Designing a minibinder against archaeal ribosomal protein uL24

The starting design is a 72-residue minibinder that lays a short strand along an exposed strand of its target, the archaeal large ribosomal subunit protein uL24, with helices covering the surface alongside.

The target sequence: MSSSKKPGKQRKARMLASLKDRANFAKAHASKELRKELKRRSIALRKGDSVKVLRGFHKKFSGKVSGIDRKKSRVFIEGLKLKKSDGTEKPLGMEASTLLVTDVDRSDERRFKALKGK

The starting binder: GPYEEEMVMEFARYGGEVEYEGKPMNFEEYLDMMIEEEPELARRVLRRLLEYARRNMPEKVEIIERHLAKVQ

Folding the sequences together gives this model.
Amino acid sequence: MSSSKKPGKQRKARMLASLKDRANFAKAHASKELRKELKRRSIALRKGDSVKVLRGFHKKFSGKVSGIDRKKSRVFIEGLKLKKSDGTEKPLGMEASTLLVTDVDRSDERRFKALKGK
Amino acid sequence: GPYEEEMVMEFARYGGEVEYEGKPMNFEEYLDMMIEEEPELARRVLRRLLEYARRNMPEKVEIIERHLAKVQ
């Protein structure tokens, strides 16, 4: 039985699903206290948000988000970095799925109002 | 995940220290921390790191093997 679905179309659908996953990359679960305040189970991370690492080699580490690389699906946390032997520094990236948001940066009133409106 | 392997391979290749809350860890200390925090993940990562080191960093093979033995 021939199908209207071609092999190229199936790969394109998988690529589009991967792009959708990347678009949602920077969402992390909110702590119980934050969920009560914001009525949200997950939050799109921004620089300045406070997070705790829940899984992986750096679990229990807590800190503020210092940056987000959406292309590589990485979240960087202040105080977690590699100092190379040549003296240069590289921040160590984490997956958002391993993070818990413990507080949000409230300096952007527009973002904070949008978070509470949901 | 793949990111943990990439991070450890960069540490092995470029040396130095990982800064963790302002406290530095050298390579051996970092491997011990990996094993303490996530022994099953550490085993998988160390096996991959050992394959990489045999081709690219033979001087690191002994230390990686010693740490892998801790999680067998």

Binder residues 17, 19 and 21 form backbone hydrogen bonds with the target's Lys83, Lys81 and Gly79. The binder's first three helices gather around the target's Phe57, and its glutamates form salt bridges with the target's Lys59, Arg74, Lys83 and Lys90. Every structure and binding effect described here is computed, and none is measured.

The first variant combines Glu6Ala, Glu19Met and Tyr20Glu. In the starting design, Glu6 and Glu19 pair with the target's Arg74 and Lys83, while Tyr20 rests against its Phe61 and Leu80. The set is predicted to weaken binding greatly, and the binder has no reliable placement. Losing salt bridges and putting a charge against a hydrophobic patch could both contribute, but the swaps cannot be separated.

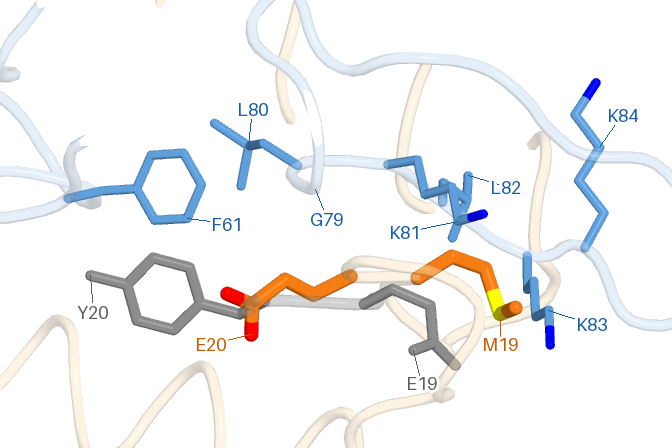
Tyr20Glu and Glu19Met laid onto the earlier pose near the target's Phe61, Leu80, Lys81 and Lys83, with old side chains gray, new ones orange and target residues blue. Only one of the repeated predictions is pictured each time, with dashes for its possible hydrogen bonds; the description keeps to bonds found in a majority of the models.

Glu19Tyr, also made on the starting design, replaces a residue that touches the target's Lys81 and bridges to its Lys83. Predicted binding is about the same. The tyrosine keeps the backbone bond and lies against both lysines, though the salt bridge goes, as does binder Tyr20's contact with target Leu80. The charge at position 19 seems dispensable.

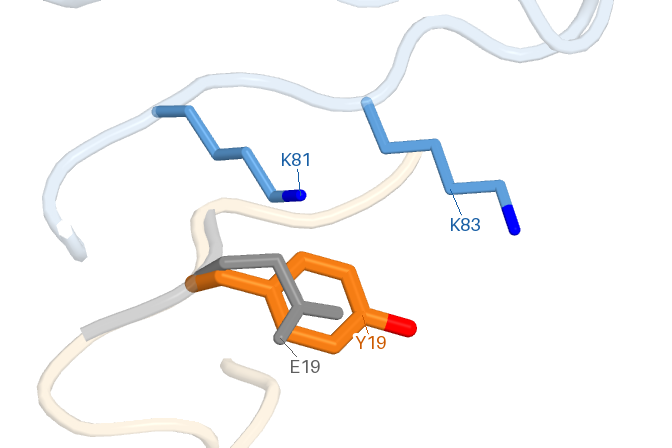
Glu19Tyr beside the target's Lys81 and Lys83.

Met7Asn changes a first-helix residue that leans on the target's His58 and Leu92. This swap is expected to help, and the variant becomes the best design so far. Asn7 gives up His58, stays against Leu92 and hydrogen bonds to the backbone of target Gly93. A short amide probably suits this spot because it can satisfy an exposed backbone group, which methionine does poorly.

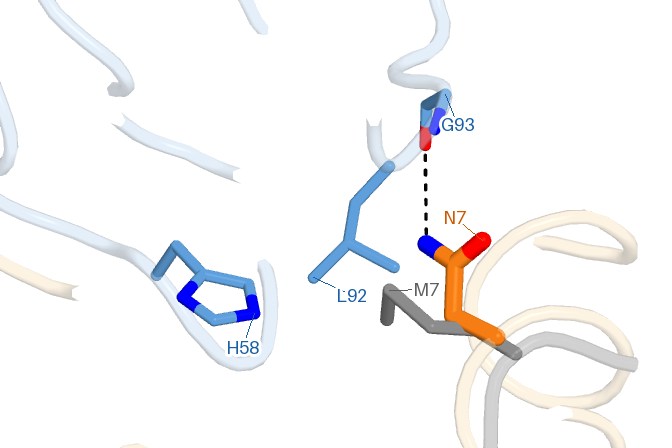
Met7Asn with the target's His58, Leu92 and Gly93.

Next come Glu4Asp and Gly16Asp. Glu4 touches the target's Phe57, and Gly16, in the loop before the binder's strand, bonds through its backbone to target Ser85. Together they are expected to hurt badly. Asp4 now pairs with target Arg74, Asp16 makes a backbone bond with target Lys83, and binder Glu19 ends up near the like-charged Glu89 of the target. The strand may have shifted, perhaps because the loop needs glycine's flexibility.

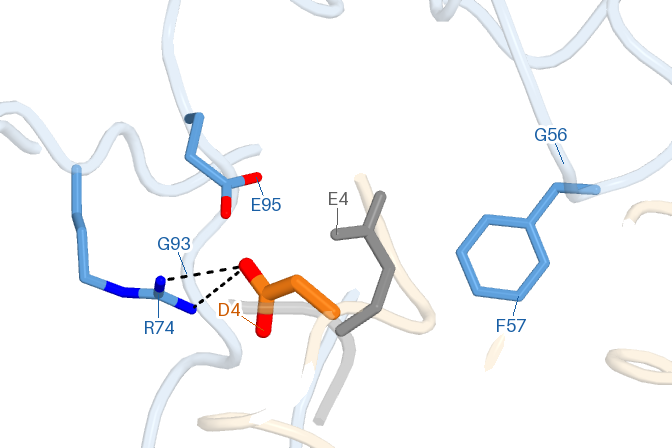
Glu4Asp among the target's Phe57, Arg74 and Glu95.

Glu17Tyr alters a strand residue whose contact is a backbone bond with the target's Lys83. A large loss of binding is predicted, with no dependable docked arrangement. Tyrosine could in principle make the same bond, so the contacts don't explain this, although the bulky ring may disturb the strand.

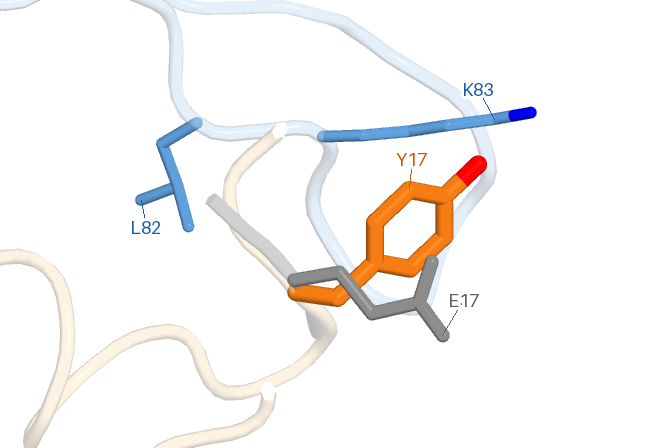
Glu17Tyr laid onto the earlier pose beside the target's Leu82 and Lys83.

Glu10Lys reverses the charge of a helix residue lying against the target's Lys90. It is predicted to weaken binding sharply, and the binder's position becomes uncertain. The likely cause is repulsion, since the new lysine would face a surface that is already positive.

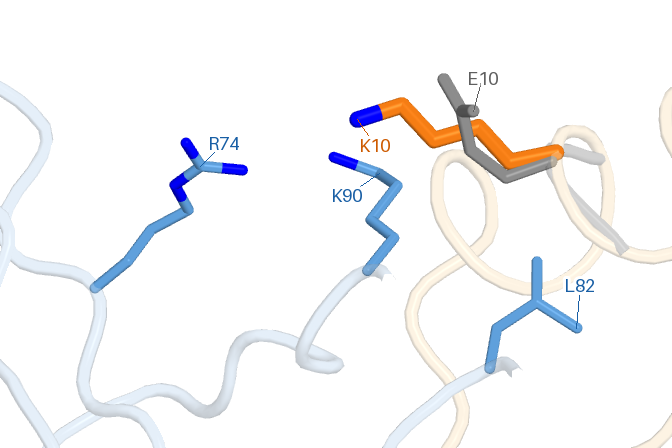
Glu10Lys laid onto the earlier pose near the target's Arg74, Leu82 and Lys90.

Tyr3Gln comes with Glu59Asp. Tyr3 bonds to the backbone of the target's Lys72 and covers its Arg74 and Gly93 through Glu95, while binder Glu59, in the fourth helix, has no lasting target contact. The pair is predicted to strengthen binding, and both swaps join Asn7 in the best design so far. Gln3 covers the same patch, trading the Lys72 bond for a backbone hydrogen bond to Glu95, and binder Ala42 reaches target Phe57. The helices may sit a little better, but neither swap can be credited alone.

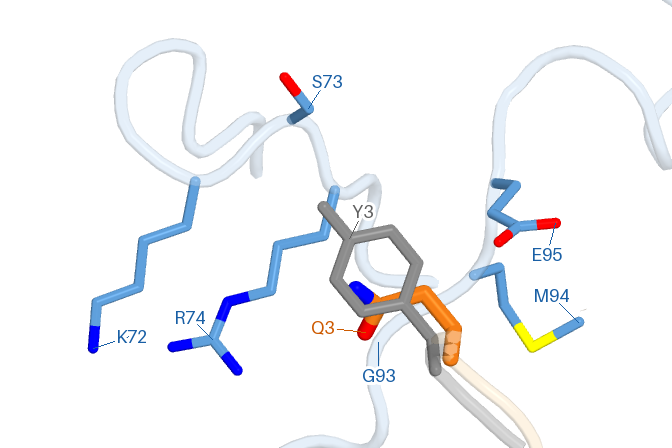
Tyr3Gln with the target's Lys72, Arg74, Gly93, Met94 and Glu95.

Another variant brings together Glu19Gln, Tyr20Phe and Glu37Leu. Glu19 bridges to the target's Lys83, Tyr20 touches its His58, Phe61 and Leu80, and Glu37 bonds through its backbone to its Lys59. Little change in binding is expected, and the swaps are dropped. The salt bridge disappears, but the backbone bonds survive and Phe20 keeps the tyrosine's partners, suggesting that the ring matters more than the hydroxyl.

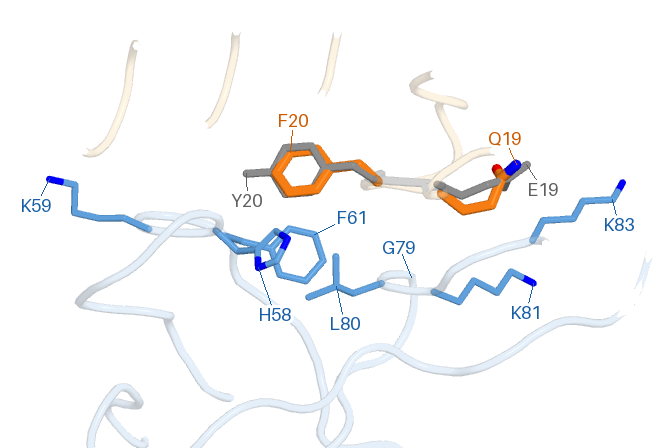
Tyr20Phe and Glu19Gln near the target's His58, Phe61, Leu80, Lys81 and Lys83.

Gln3Phe and Phe11Tyr both fall in the first helix, where Gln3 lies over the target's Arg74 and Gly93 through Glu95, and Phe11 meets its Leu82. This combination is expected to hurt severely, and no trustworthy complex emerges. Position 3 loses its polar group while position 11 gains one beside a leucine, and either could be costly.

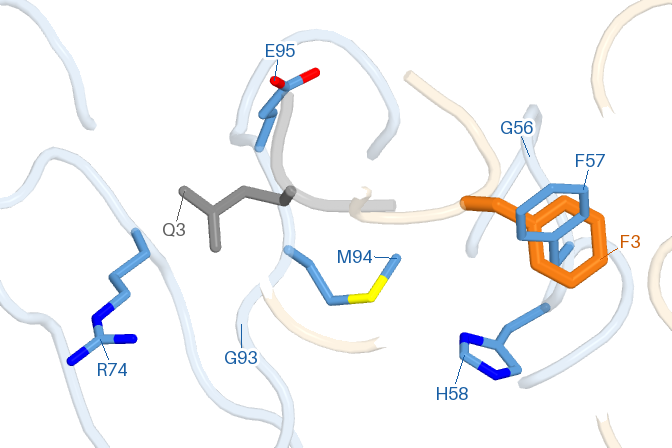
Gln3Phe laid onto the earlier pose near the target's Arg74, Gly93, Met94 and Glu95.

Glu4Asn and Glu19Gln remove two negative charges. Glu4 touches the target's Phe57 close to its like-charged Glu95, and Glu19 pairs with its Lys83. Predicted binding holds about level. Asn4 escapes the repulsion and bonds to the Phe57 backbone, while Gln19 keeps its backbone bond to target Lys81 but loses the salt bridge. These effects may cancel, or each may be small.

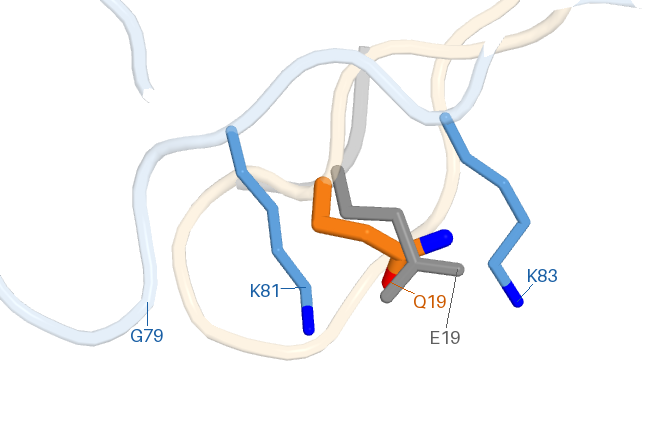
Glu19Gln beside the target's Gly79, Lys81 and Lys83.

Gly1Lys and Met33Tyr change a terminal residue that only grazes the target's Glu95 and a second-helix residue resting on its Phe57. They are expected neither to help nor to hurt much. Tyr33 adds a bond to the Phe57 backbone and reaches target His58, but Lys1 finds no steady partner and the binder's Pro2 and Gln3 loosen their hold on Glu95. Gains in one place may be offset in another.

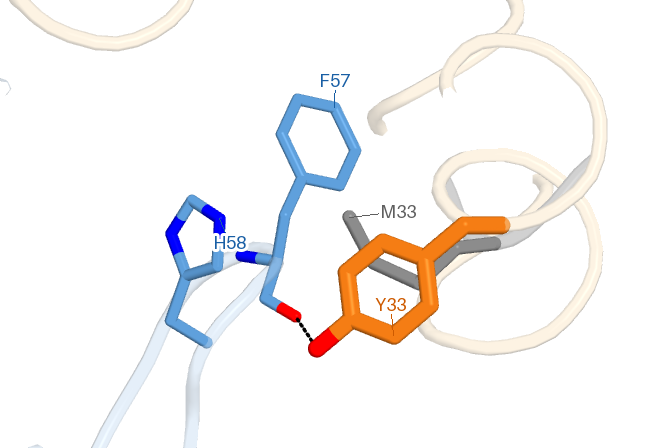
Met33Tyr with the target's Phe57 and His58.

Tyr14Glu is paired with Glu17Ala. Tyr14 lies along the target's Lys84 and bonds through its backbone to Ser85, and Glu17 makes the backbone bond to target Lys83. Binding is predicted to stay much as it is. All these contacts persist, so neither original side chain looks essential. Alanine's fit at 17 suggests that tyrosine's trouble there was its bulk more than the lost charge.

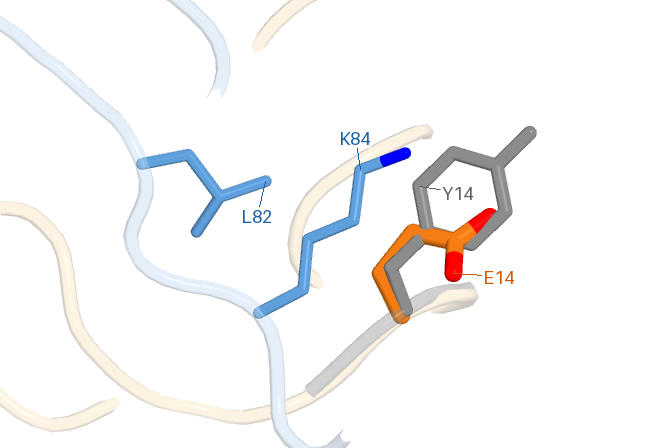
Tyr14Glu near the target's Leu82 and Lys84.

Leu46Phe enlarges a third-helix residue with no regular target contact. No real effect on binding is predicted. Phe46 also stays off the target, which probably explains the result, though binder Glu4 shifts to bond with the backbone of target Phe57.

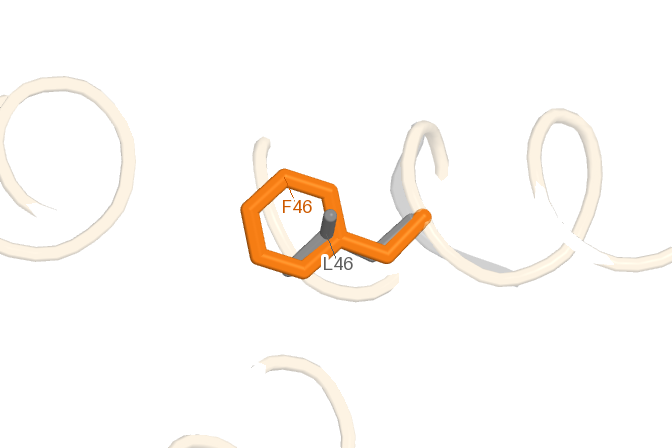
Leu46Phe, with no target residue close enough to draw.

Glu38Lys changes a loop residue that sits against the target's Gly56 and Phe57 and forms a salt bridge with its Lys59. The swap is predicted to weaken binding substantially. Lys38 still touches Phe57 but now puts a positive charge beside Lys59, and neighboring binder Glu37 loses its backbone bond to that lysine. Turning attraction into repulsion probably unsettles this edge of the interface.

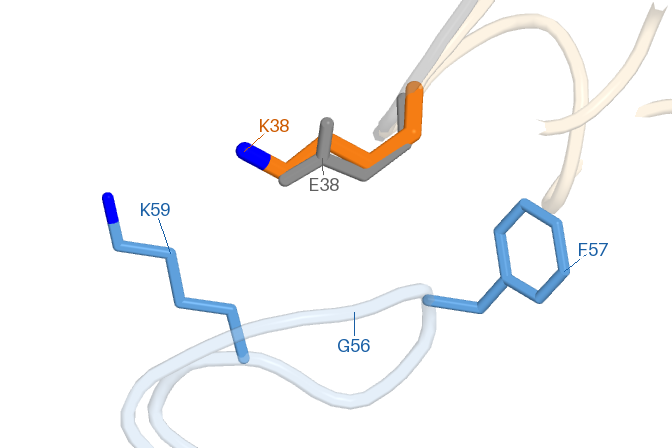
Glu38Lys with the target's Gly56, Phe57 and Lys59.

Glu37Phe and Val45Trp replace a residue whose backbone bonds to the target's Lys59 and another that touches its Phe57. The two are expected to hurt a great deal. Phe37 lies against target Lys59 and Lys60 without that bond, and Trp45 still meets Phe57. Despite some new contacts from the first helix, binder Glu38 loses its salt bridge and Ala42 leaves Phe57. The large rings may be crowding the pocket.

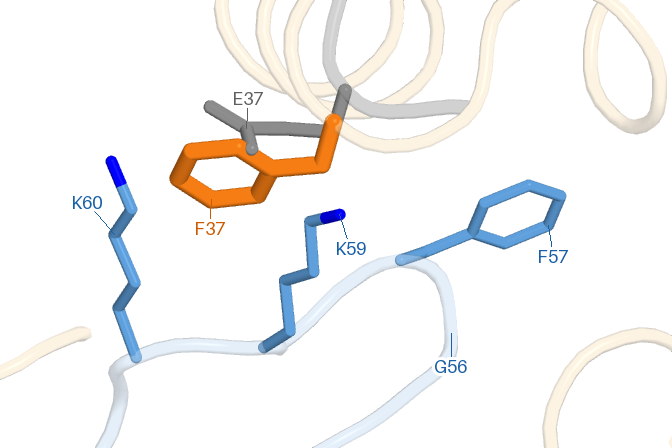
Glu37Phe near the target's Phe57, Lys59 and Lys60.

Tyr14Gln, Glu19Gln and Glu38Lys alter residues that engage the target's Lys84 and Ser85, its Lys81 and Lys83, and its Lys59, respectively. This variant is predicted to weaken binding. Gln14 touches target Leu82 and Lys84 but no longer bonds to Ser85, both salt bridges vanish, and binder Glu37 again lets go of Lys59. Lys38 is the main suspect given its effect alone, though the contacts don't show why the loss is milder here.

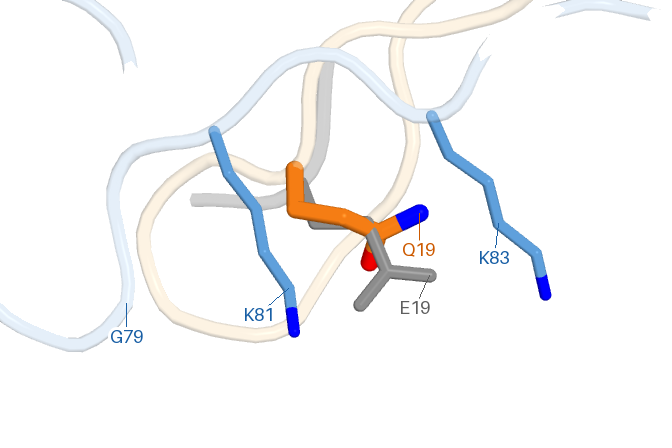
Glu19Gln with the target's Gly79, Lys81 and Lys83.

Gln3Tyr, Glu21Gly and Met34Ala arrive together. Gln3 covers the target's Arg74 and Gly93 through Glu95, Glu21 touches its Phe61 and makes a backbone bond with Gly79, and Met34 rests on its Phe57. The set is expected to help and is carried forward. Tyr3 regains its bond to the target's Lys72 backbone, Gly21 keeps the Gly79 bond, and Ala34 still reaches Phe57. Binder Glu6 pairs with Arg74, and Val8 meets Phe57 as Met33 leaves it. Smaller side chains may let the binder settle closer, but no swap is isolated.

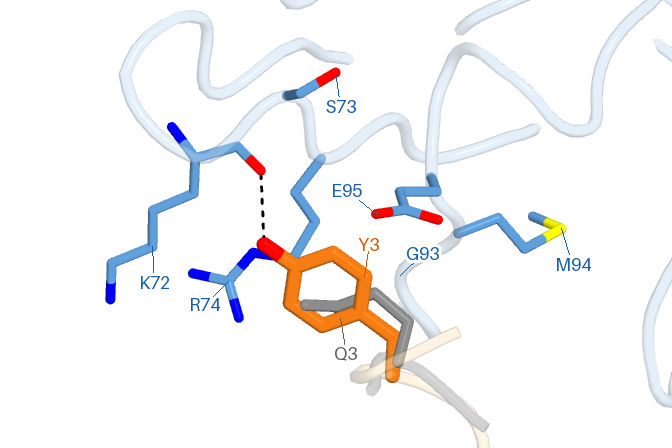
Gln3Tyr with the target's Lys72, Arg74, Gly93, Met94 and Glu95.

That last variant is the best overall, with a confidently modelled interface and much stronger predicted binding than the start. With tyrosine back at position 3, its net swaps are Met7Asn, Glu21Gly, Met34Ala and Glu59Asp.

The final binder: GPYEEENVMEFARYGGEVEYGGKPMNFEEYLDMAIEEEPELARRVLRRLLEYARRNMPDKVEIIERHLAKVQ

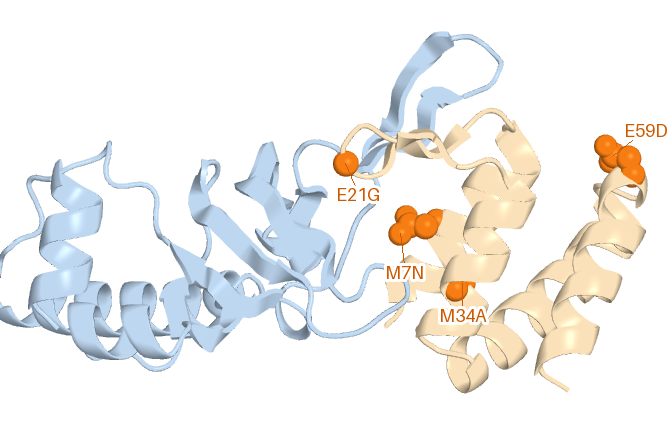
The final complex, with the target pale blue, the binder pale orange and side chains that differ from the start as orange spheres.

The predictions favor a binder that pairs its strand with the target's Gly79, Lys81 and Lys83 and surrounds the target's Phe57 with small or medium side chains, such as Val8, Ala34, Leu41, Ala42 and Val45. Binder position 19 accepts varied side chains, while 17 appears to take glutamate or alanine. Hydrophobic contact comes from a ring at binder position 20, against target Phe61 and Leu80, and from Phe11 and Val18 against target Leu82.

They also favor asparagine at binder position 7 to reach the target's Gly93 backbone, tyrosine or glutamine at 3, and glutamates at 10 and 38 facing the target's Lys90 and Lys59. The clearest things to avoid are lysine at 10 or 38 and tyrosine at 17. On weaker evidence, from swaps tried only in combination, the predictions also discourage replacing the binder's Gly16, putting a charge at 20, pairing Phe3 with Tyr11, and placing large rings at 37 and 45.